# Side-chain replacements in a minibinder against a HIT family protein

The target is a HIT family protein from Actinomycetes.

Target sequence: MTVPKGWFSSVDRNCVFCAIVSGAMPASVVHEDEDLIAFCDLMPINRGHVLVVPKRHATNLAELPEETGALMFPLAQRLAARIRDSALPADGINLILADGRAAGQTVFHVHLHVIPRMVNDGFALHGGAREATRSDLDQVAGLLRANP

Starting binder sequence: SLLEIFKGAKNFTKEQREKLKKILEKLAKEGDIPEKEAEFMISAVDMLEDENTADEGVIELYYAASAFKKNEKLVKEVEKLV

Computed backbone of the complex, before any changes:
Amino acid sequence: MTVPKGWFSSVDRNCVFCAIVSGAMPASVVHEDEDLIAFCDLMPINRGHVLVVPKRHATNLAELPEETGALMFPLAQRLAARIRDSALPADGINLILADGRAAGQTVFHVHLHVIPRMVNDGFALHGGAREATRSDLDQVAGLLRANP
Amino acid sequence: SLLEIFKGAKNFTKEQREKLKKILEKLAKEGDIPEKEAEFMISAVDMLEDENTADEGVIELYYAASAFKKNEKLVKEVEKLV
Repeated sequence: MTVPKGWFSSVDRNCVFCAIVSGAMPASVVHEDEDLIAFCDLMPINRGHVLVVPKRHATNLAELPEETGALMFPLAQRLAARIRDSALPADGINLILADGRAAGQTVFHVHLHVIPRMVNDGFALHGGAREATRSDLDQVAGLLRANP
Repeated sequence: SLLEIFKGAKNFTKEQREKLKKILEKLAKEGDIPEKEAEFMISAVDMLEDENTADEGVIELYYAASAFKKNEKLVKEVEKLV
């Protein structure tokens, strides 16, 4: 009997994505390099739903090094292209990153969803959008500028 | 299946959670599941008690269910729980 190593040796305890990175938890891997791993979501919204995940644990965007984040988007672009070029049904692609519980993050290891979409596939992103005044938009922009 | 049972894990009673932890401890002691994986699952069960961690606990149990779906002893014991 071989006992998988990795869950509890050098990674955050109870992080299932760290366990996947170490090989202790099985996953259907579609890409792996020194910085990133991408694998199929266990509970996919649609067939081909993939997660792009940094190997180094980062709970949220604030902990994610910008250099690592810069690698994640091009990989997601390539995976989206592979989905479109495959036999998987895809009329569109969503790229979604949930940062924090309020945004729907349930595994606290940064992951970028790549989701194949079909017209009327039952997945909904929108609700509650309201028109805003120009004055409020300008105020918000003022709060967010890096060099006021 | 283990997956279907764990979809309802947020609704487990305290009694069900304690029984599940005892099942995991017993199976690990008997060598039926690896000790480290049992500890992972026990921690996930504990996360169900706190609404701030319960959703992640359920996801961790999903991955465990996928990993152990062919473990007949675990499946049988968990099926009795519900």

All structures and binding changes described here are computational predictions, not experimental observations.

## Trial 1: Y63M

The starting design is the first baseline. Its Tyr63, on helix 4, nestles among the target's Val16, Phe17, Met25 and Leu42. Introduce Y63M and what you get is a large decline in predicted binding.

The variant cannot be placed reliably on the target. A flexible methionine probably covers this hydrophobic patch less well than a broad aromatic ring. Tyr63 stays.

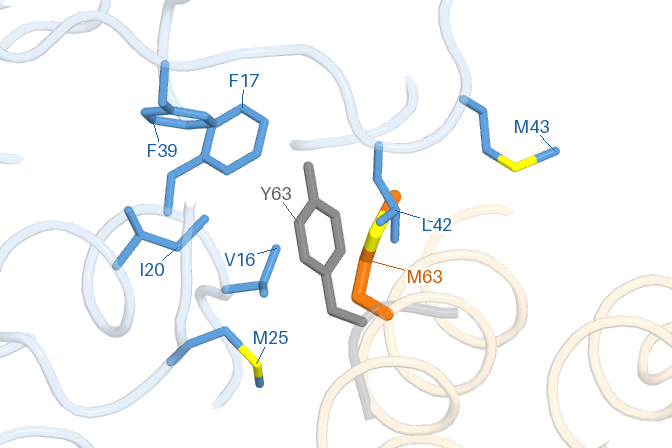
Y63M laid onto the earlier pose, with the old side chain gray, the new one orange and target residues, including Val16, Phe17, Met25 and Leu42, blue. The close-ups each come from a single predicted structure, whose polar contacts are dashed; some don't hold up in repeat predictions, and the text doesn't count them.

## Trial 2: K7F+I59D+E60L

Lys7 on binder helix 1 grazes target Met43. On helix 4, Ile59 brushes target Thr106 and Val107, while Glu60 has no stable partner. When K7F+I59D+E60L is introduced into the baseline, modelled binding declines sharply.

No dependable pose emerges, and the set is dropped. Placing a charged aspartate beside the target's nonpolar Val107 may be costly, but the replacements cannot be judged separately.

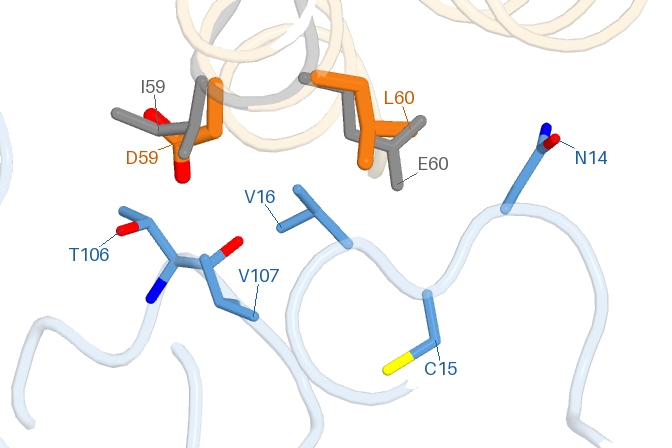
I59D+E60L laid onto the earlier pose, near target Asn14, Val16, Thr106 and Val107.

## Trial 3: L3F

Leu3, on binder helix 1, rests against target Met43. Predicted binding strength for the L3F variant is higher than for the baseline.

Phe3 itself only skims target Leu42. Elsewhere, binder Phe40 trades target Phe8 for Met25, binder Glu56 reaches target Val107, and binder Glu60 hydrogen-bonds to target Asn14. The benefit may therefore come from how the whole binder sits. L3F is carried forward.

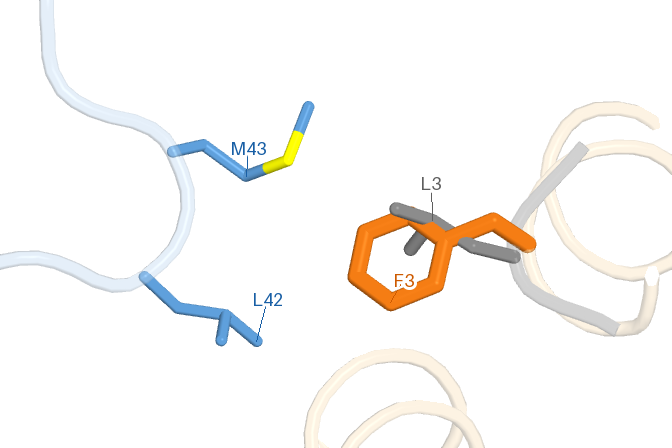
L3F beside target Leu42 and Met43.

## Trial 4: S43Q+A44L+S66V

On binder helix 3, Ser43 lies against target Asn14, which Ala44 just reaches. Ser66 on helix 4 meets target Leu42. Carrying S43Q+A44L+S66V, the binder is expected to attach far less firmly.

Its position on the target becomes uncertain. Every replacement adds bulk, so crowding is a plausible cause. The baseline stands.

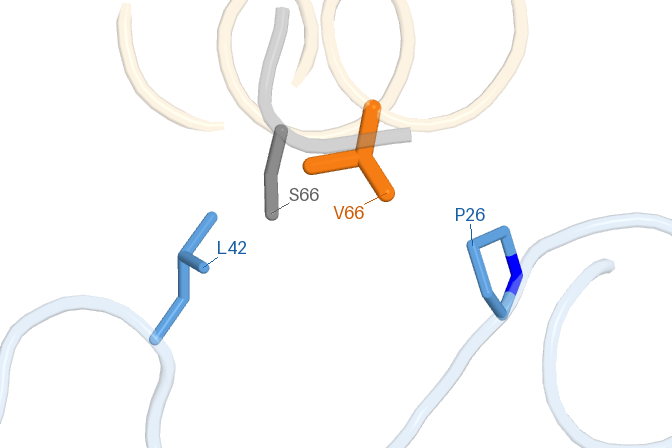
S66V with target Pro26 and Leu42.

## Trial 5: F3Y+N52Q+A67L

Binder Phe3 skims target Leu42. On helix 4, Asn52 makes a backbone hydrogen bond to target Arg101, and Ala67 sits against target Pro26. Introduce F3Y+N52Q+A67L and what you get is a decline in computed binding.

Tyr3 finds no lasting partner, Gln52 hydrogen-bonds to target Arg101, and Leu67 covers target Met25 and Pro26. Binder Tyr63 and Ser66 lose target Phe17 and Leu42, respectively, which may offset the added packing. None of the replacements is kept.

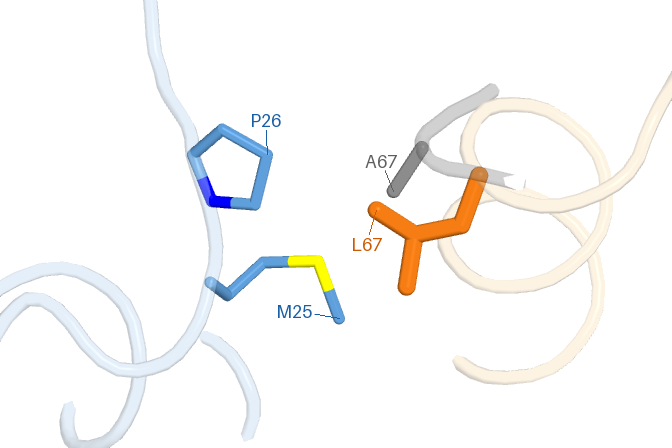
A67L against target Met25 and Pro26.

## Trial 6: T53Y+E56Q+E60Q

Along binder helix 4, Thr53 grazes target Arg101, Glu56 lies against target Thr106 and Val107, and Glu60 hydrogen-bonds to target Asn14 and the Val16 backbone. When T53Y+E56Q+E60Q is introduced, predicted binding improves.

Tyr53 now leans on target Phe108. Gln56 pairs backbone to backbone with target Thr106 and hydrogen-bonds to the Phe108 backbone. Gln60 keeps the bond to target Val16 and exchanges Asn14 for contact with Cys15. A closer fit to the target loop carrying Phe108 likely helps, and the whole set joins the baseline.

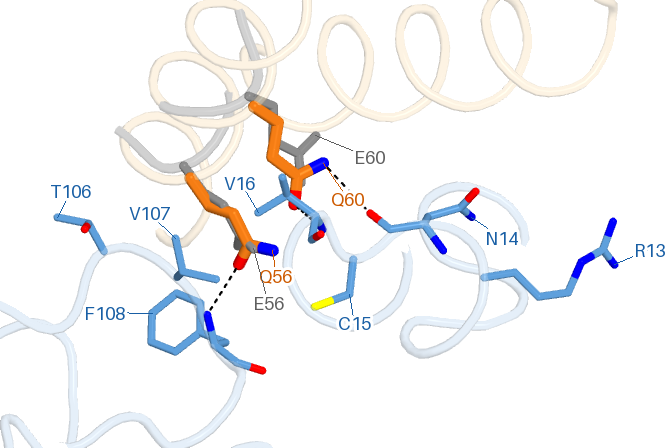
E56Q+E60Q among target Asn14, Cys15, Val16, Thr106, Val107 and Phe108.

## Trial 7: E37D+Q60S+S66E

Glu37 on binder helix 3 brushes target Ala24, Gln60 engages target Cys15 and Val16, and Ser66 meets target Leu42. Modelled binding strength for the E37D+Q60S+S66E variant is higher than for the baseline.

Asp37 and Glu66 keep their predecessors' partners, while Ser60 gives up the hydrogen bond and only grazes target Val16. These contacts do not explain the gain. All three replacements are carried forward.

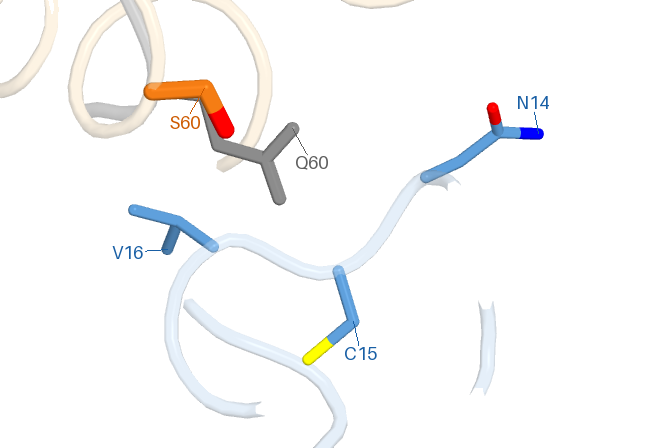
Q60S near target Asn14, Cys15 and Val16.

## Trial 8: Q56V+A64G+E66L

On binder helix 4, Gln56 grips the target loop from Thr106 to Phe108, Ala64 just reaches target Met25, and Glu66 rests on target Leu42. Carrying Q56V+A64G+E66L, the binder is predicted to attach much less firmly.

No trustworthy arrangement of the complex is found. Valine lacks glutamine's polar tip, and both valine and glycine are relatively poor helix formers, so several causes are possible. The set is discarded.

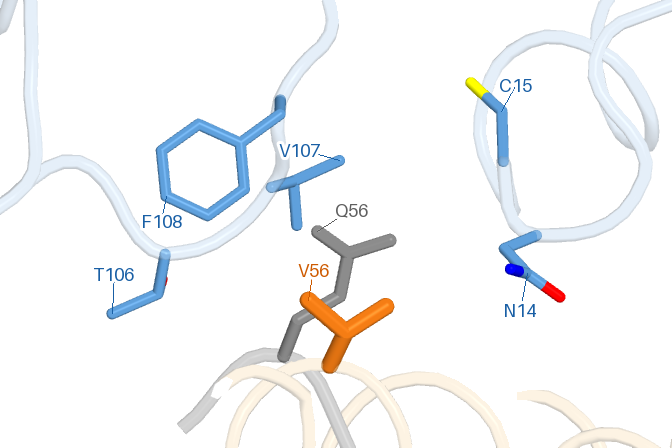
Q56V beside target Thr106, Val107 and Phe108.

## Trial 9: Q56E

Binder Gln56 lies against target Val107 and hydrogen-bonds to the backbones of Thr106 and Phe108. Introduce Q56E and what you get is essentially no shift in predicted binding.

Glu56 preserves the contacts with target Thr106 and Val107 but loses the bond to Phe108. That bond thus seems dispensable when the side chain keeps its shape. The baseline retains Gln56.

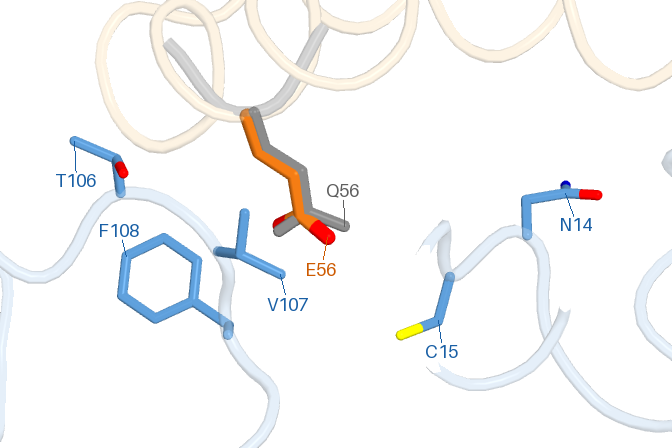
Q56E with target Thr106, Val107 and Phe108.

## Trial 10: S43Q+E51W+Y62S

Binder Ser43 hydrogen-bonds to target Asn14. On helix 4, Glu51 makes a backbone hydrogen bond to target Arg101, and Tyr62 leans on target Met43. When S43Q+E51W+Y62S is introduced, computed binding holds roughly steady.

Gln43 touches target Asn14 without the hydrogen bond, Trp51 keeps the backbone bond and adds packing against target Arg101, and Ser62 only skims target Leu42 and Met43. Gains and losses may cancel, or each may be small. The baseline is unchanged.

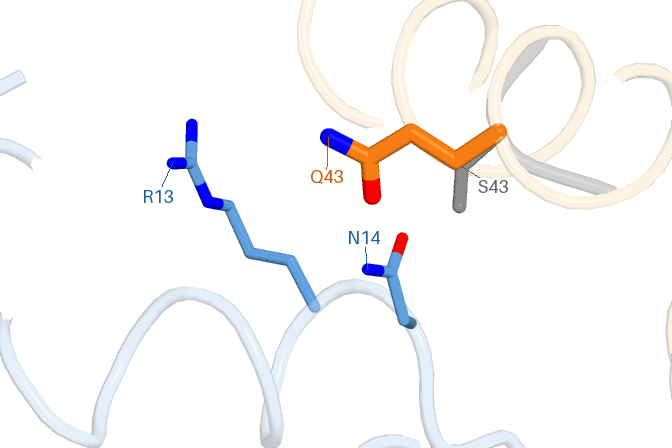
S43Q near target Arg13 and Asn14.

## Trial 11: Y53T

Binder Tyr53 rests against target Phe108, and Y53T restores the starting residue. Predicted binding strength for this variant is lower than for the baseline.

Thr53 makes no persistent contact, presumably because it is too short. This single replacement supports the idea that contact between the aromatic rings contributes to the gain in trial 6. Tyr53 stays.

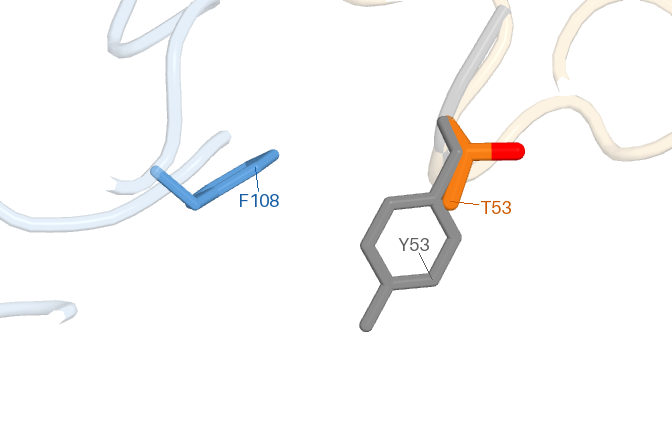
Y53T beside target Phe108.

## Trial 12: Q56V

Binder Gln56, which holds target Thr106, Val107 and Phe108, now becomes valine with no accompanying replacement. Carrying Q56V, the binder is expected to attach far less firmly.

Val56 touches target Thr106 without hydrogen-bonding to the loop, and the pose shifts. Binder Phe40 leaves target Val16 and Met25 for Trp7, and binder Ser43 loses its bond to target Asn14. Since glutamate is tolerated, the position seems to need a longer polar side chain to seat the helix. Q56V could by itself account for trial 8, and is rejected.

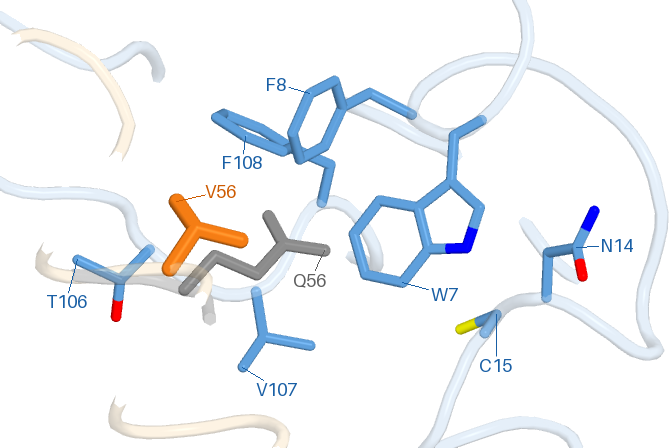
Q56V with target Trp7, Phe8, Thr106, Val107 and Phe108.

## Trial 13: F40K+E51P+N52K

Phe40 on binder helix 3 covers target Val16 and Met25, while binder Glu51 and Asn52 hydrogen-bond to target Arg101. Introduce F40K+E51P+N52K and what you get is a steep decline in modelled binding.

Lys40 lies against target Ala19 instead, and Pro51 and Lys52 keep only a faint touch on target Arg101. Uncovering the hydrophobic patch and losing the hydrogen bonds could both contribute. The baseline stands.

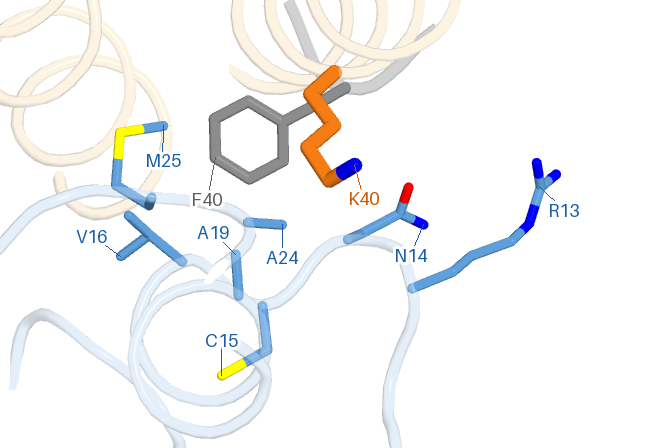
F40K among target Val16, Ala19 and Met25.

## Trial 14: F3V+F40K+S43N

In this baseline, binder Phe3 has no stable partner, Phe40 covers target Val16 and Met25, and Ser43 hydrogen-bonds to target Asn14. When F3V+F40K+S43N is introduced, predicted binding declines sharply.

Val3 stays clear of the target and Asn43 preserves the hydrogen bond, but Lys40 merely brushes target Arg13, Ala19 and Ala24. Losing the Phe40 ring is the likeliest cause shared with trial 13, although F40K is not tested alone. Nothing is kept.

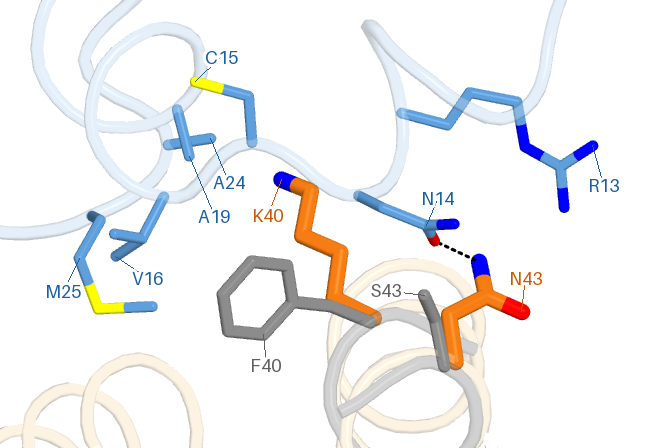
F40K+S43N near target Arg13, Asn14, Val16, Ala19, Ala24 and Met25.

## Trial 15: N52E+A67K

Binder Asn52 hydrogen-bonds to target Arg101, and binder Ala67 meets target Pro26. Computed binding strength for the N52E+A67K variant is higher than for the baseline.

Glu52 settles against target Phe108. Lys67 stretches along target Met25 and Pro26 and hydrogen-bonds to the Ala24 backbone. Lysine may suit this spot because it offers a hydrocarbon stem, like the leucine in trial 5, plus an amine for a backbone carbonyl. Some contacts lapse, including binder Glu51's backbone bond to target Arg101. The pair is carried forward, with neither replacement's share isolated.

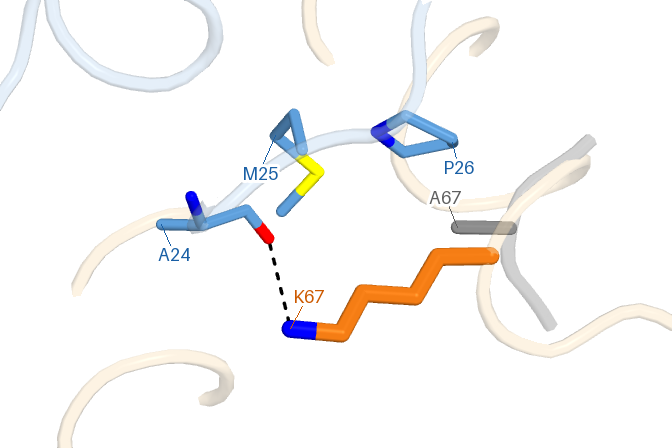
A67K alongside target Ala24, Met25 and Pro26.

## Trial 16: S43K+E52K+Y53T

Binder Ser43 hydrogen-bonds to target Asn14, while binder Glu52 and Tyr53 lie against target Phe108. Carrying S43K+E52K+Y53T, the binder is predicted to attach less firmly.

Lys43 keeps the hydrogen bond, but Lys52 moves to target Arg101 and Thr53 falls out of contact. Binder Tyr63 also trades target Met25 for Phe17. Given trial 11, removing Tyr53 may be explanation enough. The set is dropped.

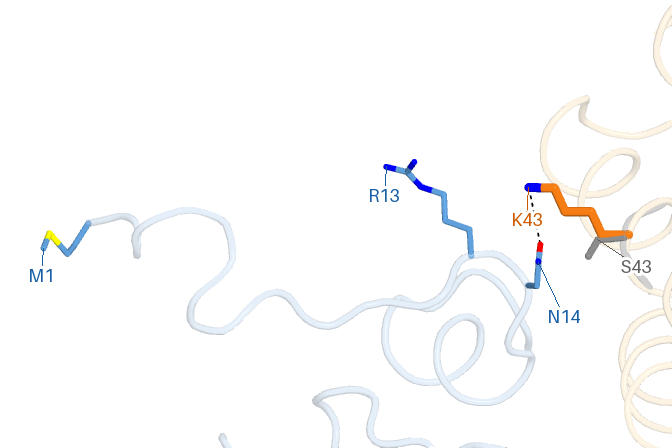
S43K with target Met1, Arg13 and Asn14.

## Trial 17: D50T+Y53H+Y63E

Asp50, in a binder loop, has no regular target partner. Binder Tyr53 meets target Phe108, and binder Tyr63 sits among target Val16, Ile20, Met25 and Leu42. Introduce D50T+Y53H+Y63E and what you get is a large decline in predicted binding.

Thr50 remains unengaged and His53 still reaches target Phe108, but Glu63 loses target Ile20 and Leu42. Binder Gln56 also loses its backbone bond with target Thr106. Swapping a ring for a charge in the hydrophobic patch is the leading suspect, consistent with trial 1. The baseline stands.

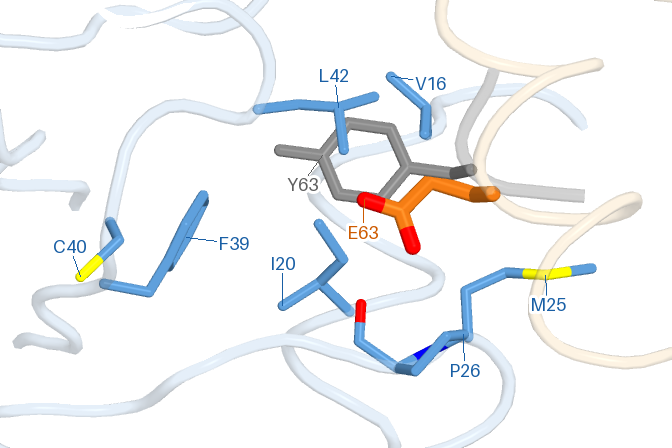
Y63E among target Val16, Ile20, Met25 and Leu42.

## Trial 18: Y62L

Binder Tyr62 leans on target Met43. When Y62L is introduced into the baseline, modelled binding improves.

Leu62 only grazes target Leu42 and Met43, but binder Phe3 now settles onto both, while binder Glu66 loses a contact with target Pro26. Leucine may leave room for Phe3 while giving it hydrophobic support, which the serine in trial 10 could not offer. Y62L is kept.

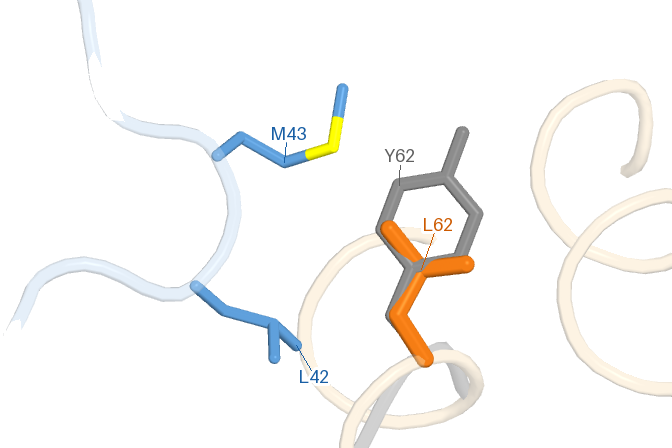
Y62L beside target Leu42 and Met43.

## Trial 19: E52R

Binder Glu52 now lies against target Arg101 and Phe108. Predicted binding strength for the E52R variant seems level with the baseline.

Arg52 touches the same residues only lightly. The tolerance of a charge reversal suggests that neither the charge nor the packing of this side chain is decisive. Glu52 stays.

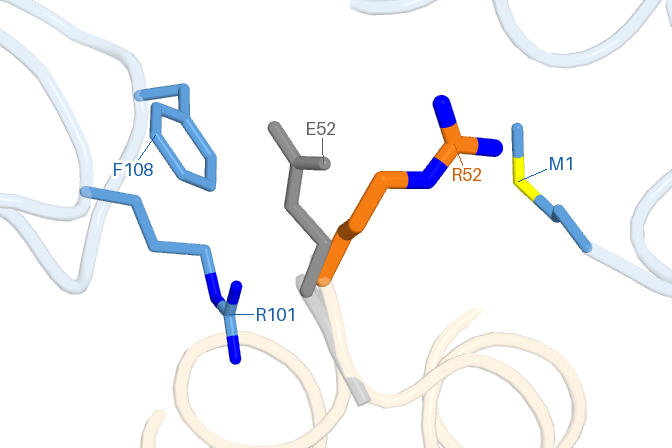
E52R near target Arg101 and Phe108.

## The resulting design

The best design overall comes from trial 18. It carries L3F+E37D+N52E+T53Y+E56Q+E60S+Y62L+S66E+A67K and is predicted to bind far better than the start, through a confidently modelled interface.

Final sequence: SLFEIFKGAKNFTKEQREKLKKILEKLAKEGDIPEKDAEFMISAVDMLEDEEYADQGVISLLYAAEKFKKNEKLVKEVEKLV

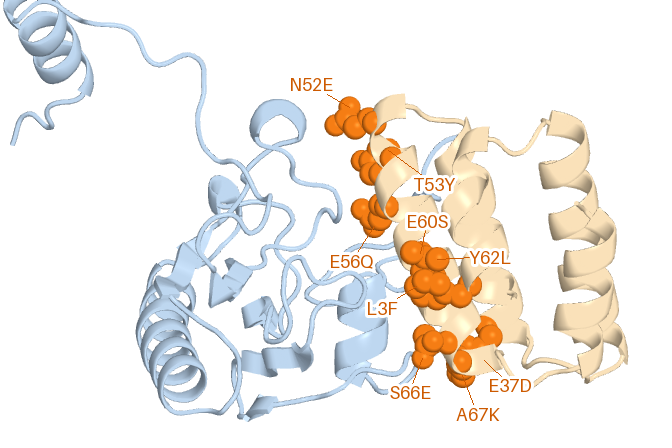
The final complex, with the target pale blue, the binder pale orange and side chains that differ from the start as orange spheres.

## What this target wants from a binder

The predictions favor aromatic cover for the target's hydrophobic surfaces: binder Tyr63 on target Val16, Ile20, Met25 and Leu42, binder Phe40 on target Val16 and Met25, and binder Tyr53 on target Phe108. Single replacements support positions 53 and 63, while the case for position 40 rests on combined ones. At binder position 56, they favor glutamine or glutamate, which can lie against target Val107 while the backbone bonds to target Thr106.

Around this core, the favored design pairs Phe3 with Leu62 near target Leu42 and Met43, keeps a polar residue at position 43 against target Asn14, and extends Lys67 to the backbone of target Ala24. Binder position 52 accepts either charge.

The predictions argue against removing the rings at binder positions 53 and 63, against valine at 56 and, less directly, against charged side chains at 40 and 63, where the target offers mainly nonpolar partners.